User: My target is a HicB-like antitoxin domain protein from Magnetospirillum: MERSYFAVVEASASGDIGVWFPDFSGCVTAGGSYSEALLNAREALQFHVDGMVEDGEAIPEPTPFENLPADRGHLAVALVSVSLQSRSKRINITMDEALLALIEARTNNVSGFLAEAARDRLASLR

My starting nanobody is: QVQLVESGGGLVQAGGSLRLSCAASGSISNYYSMGWYRQAPGKQRELVAAISKGGYIYYADSVKGRFTLSRDNAKNTVYLQMNSLKPEDTAVYYCNVQSRRSYWGQGTQVTVSS

Predicted complex (target, then binder):
Amino acid sequence: MERSYFAVVEASASGDIGVWFPDFSGCVTAGGSYSEALLNAREALQFHVDGMVEDGEAIPEPTPFENLPADRGHLAVALVSVSLQSRSKRINITMDEALLALIEARTNNVSGFLAEAARDRLASLR
Amino acid sequence: QVQLVESGGGLVQAGGSLRLSCAASGSISNYYSMGWYRQAPGKQRELVAAISKGGYIYYADSVKGRFTLSRDNAKNTVYLQMNSLKPEDTAVYYCNVQSRRSYWGQGTQVTVSS
Repeated sequence: MERSYFAVVEASASGDIGVWFPDFSGCVTAGGSYSEALLNAREALQFHVDGMVEDGEAIPEPTPFENLPADRGHLAVALVSVSLQSRSKRINITMDEALLALIEARTNNVSGFLAEAARDRLASLR
Repeated sequence: QVQLVESGGGLVQAGGSLRLSCAASGSISNYYSMGWYRQAPGKQRELVAAISKGGYIYYADSVKGRFTLSRDNAKNTVYLQMNSLKPEDTAVYYCNVQSRRSYWGQGTQVTVSS
């Protein structure tokens, strides 16, 4: 599963190009050029998110462009994608047959459907 | 495996200064940021400042211009120079290193009296 987050690109005091993510405190990087900074940002975001998943931390929903912090004179805003790599674990469950039939009528991937439903339910409990 | 030890906290009057240190033991190659977070009682932990491997420093708006983050690569140490301290800066300050794992120190108390 992939998600995309906005990165803020700004000039660094050292002359490099700095990048930070409004959705991820402490996820910062830099590069000697615009392209290098964005490539480093992709890698830093992936490592940051992988660490959050490993630690069991909730991954924030992407902030839409219109809700980003006010422009502080930064160079650009870029969209950076990250993979939410799942480490699937096989489990055995019991489920009502009629409910399972309804699910199977909508998808060939029952496990994926259930995982999405569980994520939606967890999000609603906030 | 990385262990982080903070020092330099304490009690100081408003308008005063403190310098926090965070020494990392073990290898910190492949990290992407090092920095400081703080948590006041009953509040969520918040980022104060972070430095990327390449030297870019992000400051929270509430501390920009008053706090200075620096790094000594030879000693695997980051410093937070805190000037013009205010009572609202009172919190436990935590050192953090971000790599494939997030490493945290035990925290050091900073108390700013009016």

How does it sit?

Advisor: Every structure and outcome here comes from prediction, without lab measurement. Numbering is sequential along each chain, not an antibody scheme.

The binder's CDR2 lies across target strands, at E10, W20 and V28 to A30. CDR1 reaches the target's loop residue G26 and helix residue F47, while CDR3 arginines pair with D50 and E54 on that helix. The framework meets target S25 and R72.

User: Binder S99, in CDR3, grazes target F47. Is S99->A worth synthesizing for tighter binding?

Advisor: Probably not; predicted binding looks unchanged. Alanine also just grazes F47, suggesting the hydroxyl contributes little. The starting design remains the parent, the best so far, which each round builds on and is judged against.

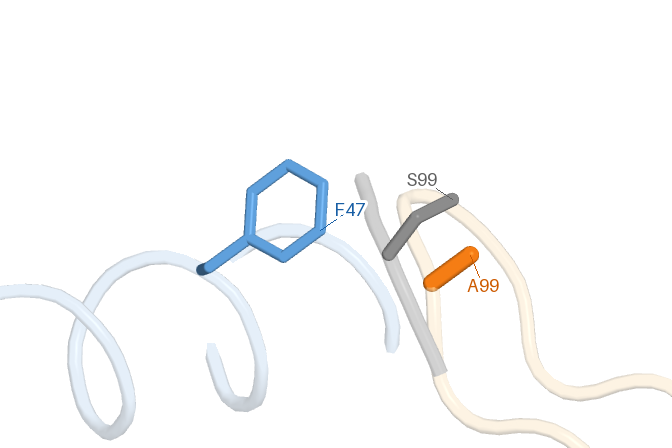
S99->A beside target F47, with the old side chain gray, the new orange and target residues blue. Each close-up shows one of several predicted models, with close polar atoms joined by dashes; the discussion ignores those that don't recur across predictions.

User: In CDR2, Y56 hydrogen-bonds to target E10 and covers S12, G18, V28 and A30, while Y58 rests on target W20. Does Y56->I with Y58->M hold on more tightly?

Advisor: Seemingly not; its predicted grip loosens. Its placement is too uncertain for contacts to explain why.

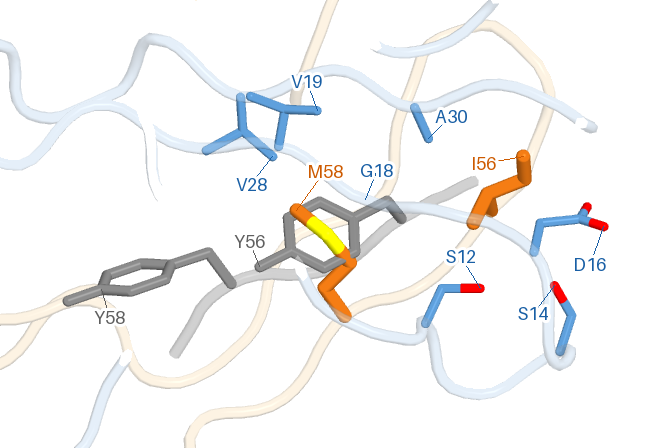
Y56->I and Y58->M with target S12, G18, V28 and A30.

User: Is Y56->F with Y58->W, replacing those same tyrosines, a downgrade?

Advisor: No, a predicted upgrade, and the new parent. F56 loses the hydrogen bond but lies against target E10, S12, G18 and W20, while W58 spans target W20 and R72. Binder L47 leaves target G26. These strands may favor aromatic surface more than hydroxyls.

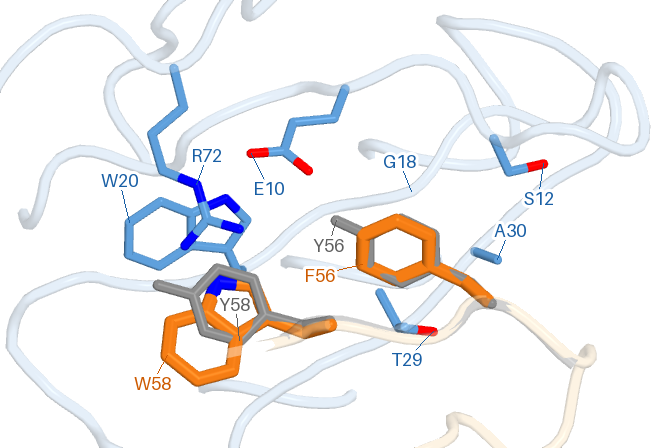
Y56->F and Y58->W near target E10, W20 and R72, with the old binder laid onto the new pose.

User: CDR2's S52 sits against target V28 and T29, and CDR3's Q98 skims target S25, G26 and H48. Is S52->A with Q98->R worth making?

Advisor: Likely yes; predicted binding improves, and both carry forward. A52 keeps serine's contacts, and R98 settles against target H48. That fuller contact may explain the gain, though this round cannot separate the mutations.

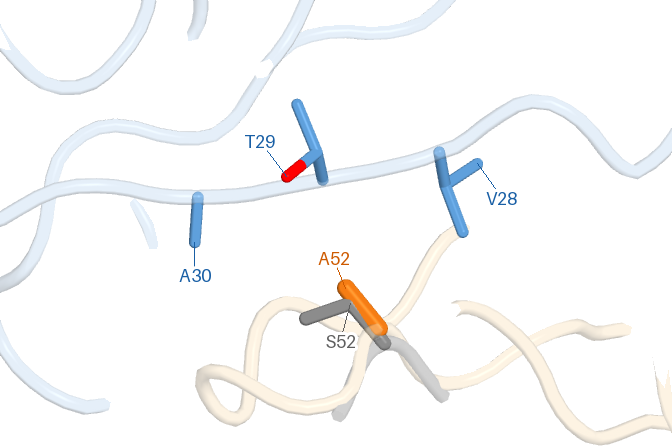
S52->A beside target V28, T29 and A30.

User: CDR1's S33 hydrogen-bonds to target G26's backbone, and CDR3's R100 now only brushes target E54. Does S33->Y with R100->H grip more tightly?

Advisor: Seemingly not; the modelled hold weakens. Y33 covers target G26 to V28 and hydrogen-bonds to H48, while H100 reaches target F47, R119 and D120. However, the G26 bond disappears, binder Y32 loses target H48, and binder L47 loses target S25. The bulky tyrosine may displace its neighbors.

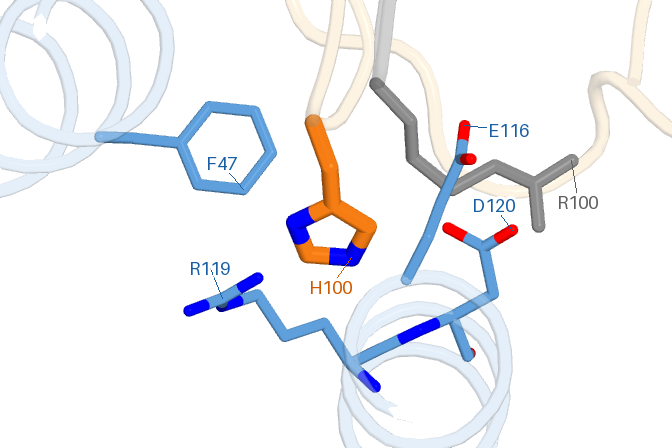
R100->H with target F47, R119 and D120.

User: CDR1's Y32 touches target A44 and F47 and hydrogen-bonds to H48; binder S33 has its G26 bond. Is Y32->R with S33->T a step down?

Advisor: No, a predicted step up, and both join the parent. R32 forms a salt bridge with target E43 and still touches F47. T33 keeps the backbone bond and contacts target V28, while binder R98 gains hydrogen bonds to target H48. Charge pairing and those added bonds plausibly help.

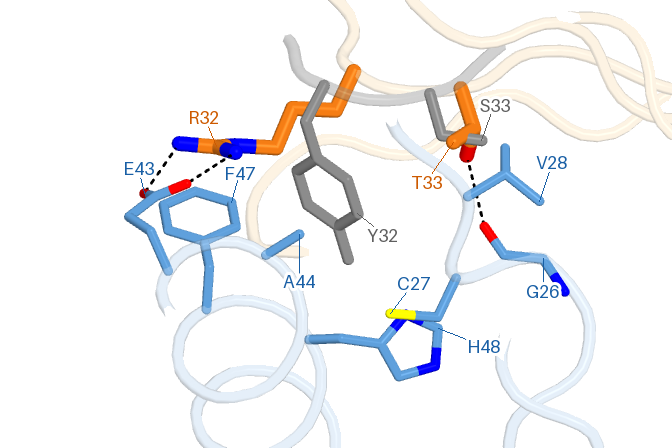
Y32->R and S33->T with target G26, E43, F47 and H48.

User: Binder R98 bonds to target H48's side chain and backbone, while R100 leans on target F47 and pairs with D50 and E54. Is R98->T with R100->K worth synthesizing?

Advisor: No, it is predicted to bind far worse. T98 makes no lasting contact and K100 scarcely reaches target F47, so CDR3 apparently loses two anchors on the helix.

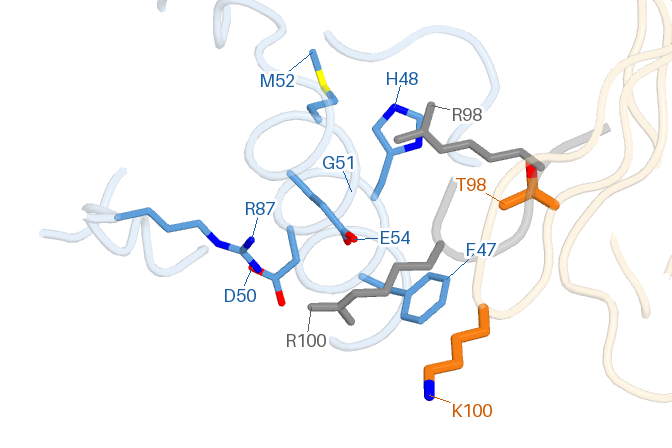
R98->T and R100->K with target F47, H48, D50 and E54.

User: Binder R32 pairs with target E43, and R98 bonds to target H48. Does R32->Q with R98->W hold more firmly?

Advisor: Seemingly not; its predicted grip loosens sharply. Q32 retains only target F47. W98 contacts target F47, G51 and M52 and hydrogen-bonds to H48, but that wider coverage apparently cannot replace the salt bridge and backbone bond.

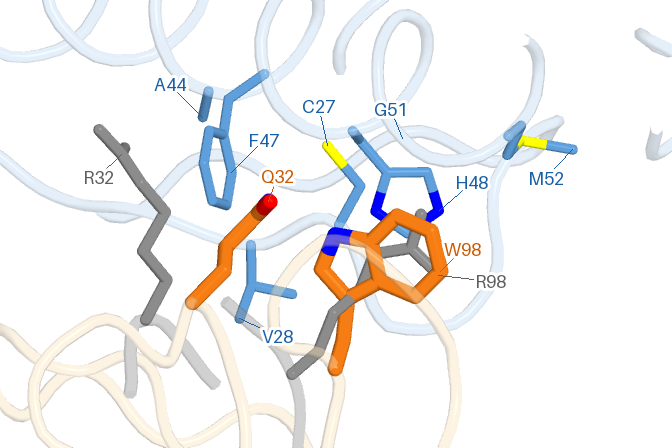
R32->Q and R98->W with target F47, H48, G51 and M52.

User: Is R98->L alone, replacing the arginine on target H48, a downgrade?

Advisor: Yes, a large predicted downgrade. Leucine merely skims target G26 and H48. This isolates R98 as important, probably for its reach and hydrogen-bond donors.

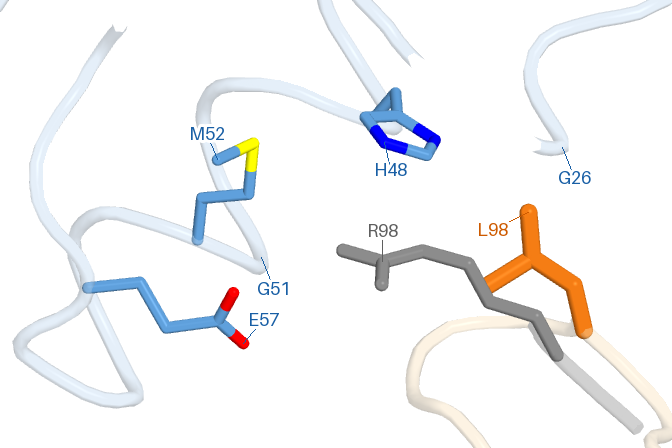
R98->L with target G26, H48 and M52.

User: CDR2's G54 lightly touches target D16. Is G54->Q worth making?

Advisor: Likely yes; computed binding improves, making this the parent. Q54 hydrogen-bonds to target T29 and rests against T29 and A30, seemingly using strand surface that glycine cannot reach.

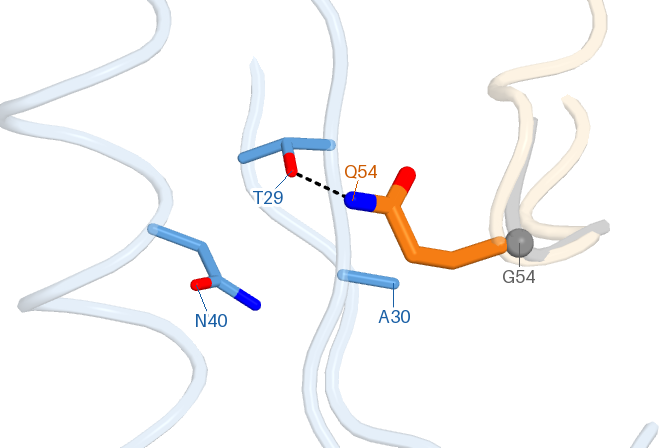
G54->Q with target T29, A30 and N40.

User: Binder F56 covers target E10, S12, G18, W20 and V28, while R100 meets target F47 and pairs with E54. Does F56->N with R100->K hold on more tightly?

Advisor: Seemingly not; the predicted hold slackens. K100 preserves arginine's contacts, but N56 moves to target A30 and the T29 backbone, and binder A52 loses T29. Losing the ring's broad coverage is the likelier cause.

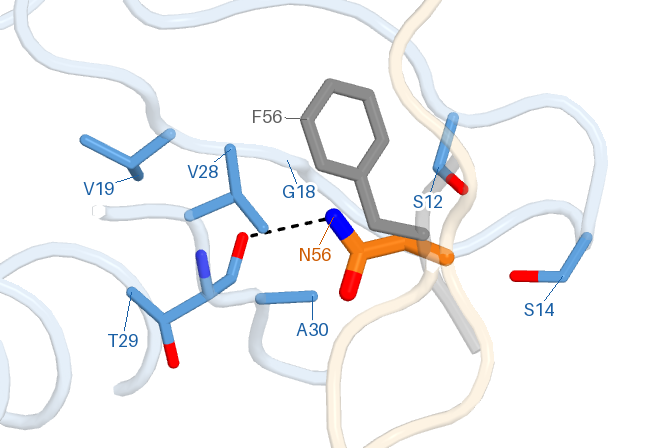
F56->N with target S12, G18, T29 and A30.

User: R32->Y with R98->Q restores starting residues where the binder meets target E43 and H48. Is that a downgrade?

Advisor: Yes, a predicted downgrade. Y32 touches target F47 and Q98 touches target H48, but the salt bridge and hydrogen bond vanish, which probably explains it.

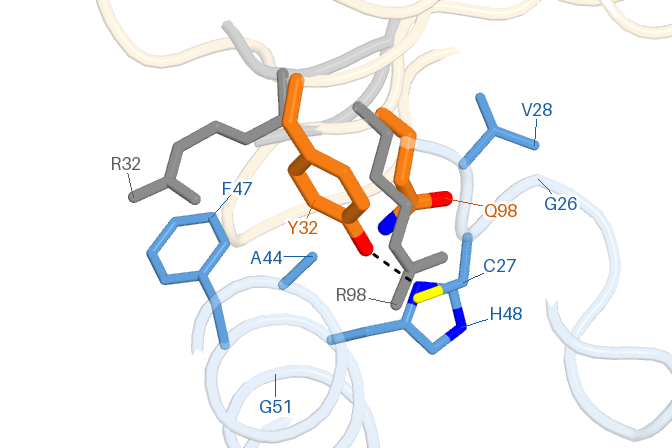
R32->Y and R98->Q with target A44, F47 and H48.

User: Binder A52 rests on target V28 and T29, and S99 grazes target F47. Is A52->V with S99->T worth synthesizing?

Advisor: No, it is expected to bind worse. Both keep their contacts, and others appear elsewhere, but binder T33 and Q54 lose their hydrogen bonds to target G26 and T29. Valine's bulk may shift the fit.

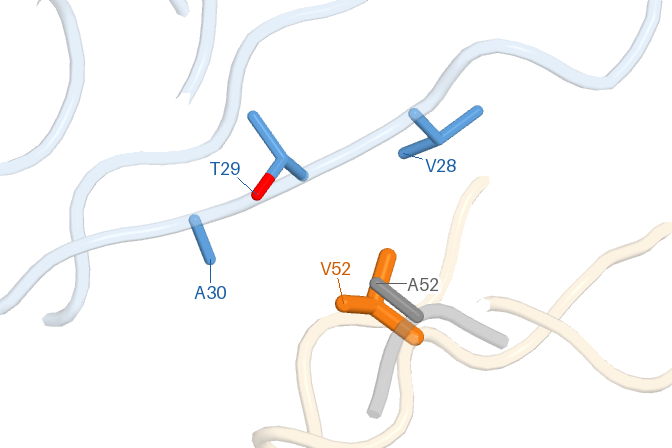
A52->V beside target V28, T29 and A30.

User: CDR1's M34 has no consistent target contact, and S99 still grazes target F47. Does M34->L with S99->F grip more tightly?

Advisor: Seemingly yes, by prediction, and both carry forward. L34 stays off the target, F99 lies against target F47, and binder R101 gains contact with target E54 and D55. Ring-to-ring packing is a plausible reason, though L34 could help indirectly.

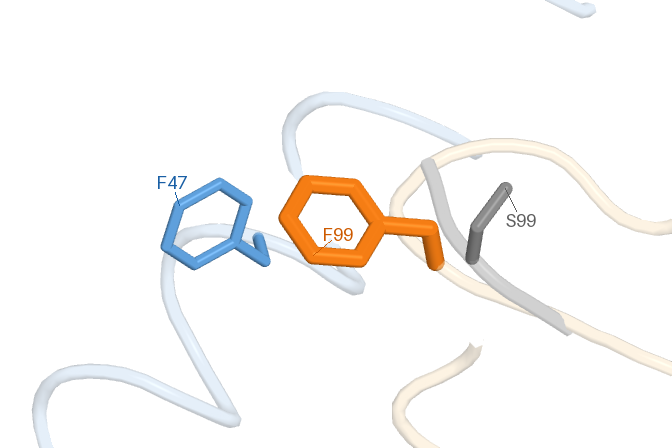
S99->F beside target F47.

User: Binder R32 pairs with target E43, while Q54 bonds to target T29 and touches A30. Is R32->Y with Q54->D a step down?

Advisor: Yes, a steep predicted drop. Y32 touches target A44 and F47, and D54 bonds to target T29 and A30's backbone. Yet the E43 bridge goes, binder R98 loses its H48 bonds, and binder F56 slides off target W20. Those losses probably outweigh the gains.

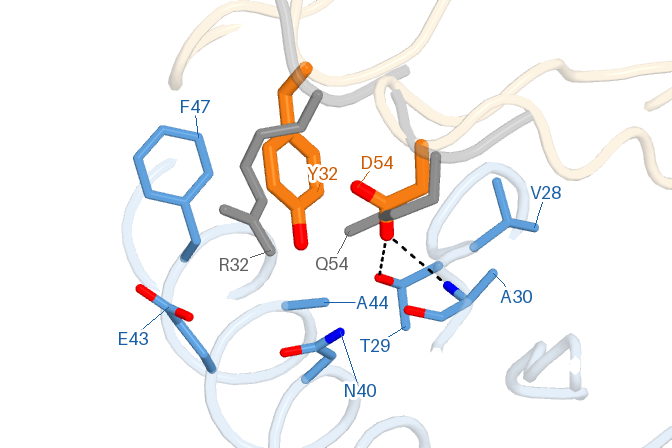
R32->Y and Q54->D with target T29, A30, E43 and F47.

User: Binder W58 lies against target W20 and R72, and R32 against target E43 and F47. Is R32->Q with W58->K worth making?

Advisor: No, predicted binding weakens. Q32 keeps only target F47, and K58 touches target W20 and V28. The likely costs are the lost E43 bridge, binder D61's bridge to target R72, and binder R98's bond to the target backbone.

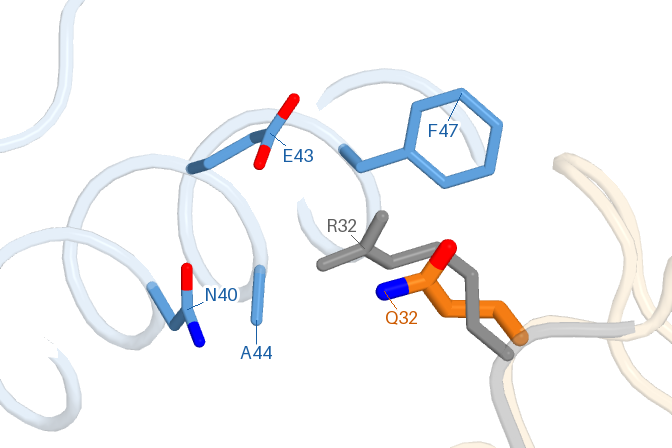
R32->Q with target E43, A44 and F47.

User: Which design comes out best?

Advisor: The parent carrying Y32->R, S33->T, M34->L, S52->A, G54->Q, Y56->F, Y58->W, Q98->R and S99->F. It is predicted to bind far better than the start, with a confidently modelled interface: QVQLVESGGGLVQAGGSLRLSCAASGSISNYRTLGWYRQAPGKQRELVAAIAKQGFIWYADSVKGRFTLSRDNAKNTVYLQMNSLKPEDTAVYYCNVRFRRSYWGQGTQVTVSS

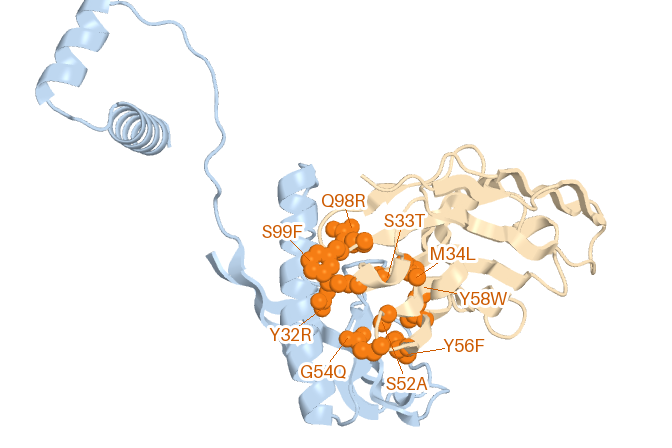
The final complex, with the target pale blue, the binder pale orange and changed side chains as orange spheres.

User: What does this target want from a binder?

Advisor: Along the target helix, the predictions favor binder arginines: R98 bonding to H48, R32 pairing with E43, and R100 and R101 facing acidic D50, E54 and D55. They also favor aromatic rings, with F99 on target F47, and F56 and W58 around target W20. Binder Q54 supplies a hydrogen bond to target T29, while small residues suit binder positions 33 and 52.

They disfavor replacing R98 or R32, removing the rings at 56 and 58, and adding much bulk at 33 or 52. Single mutations support R98 and Q54; the other preferences are inferred from paired mutations or contacts.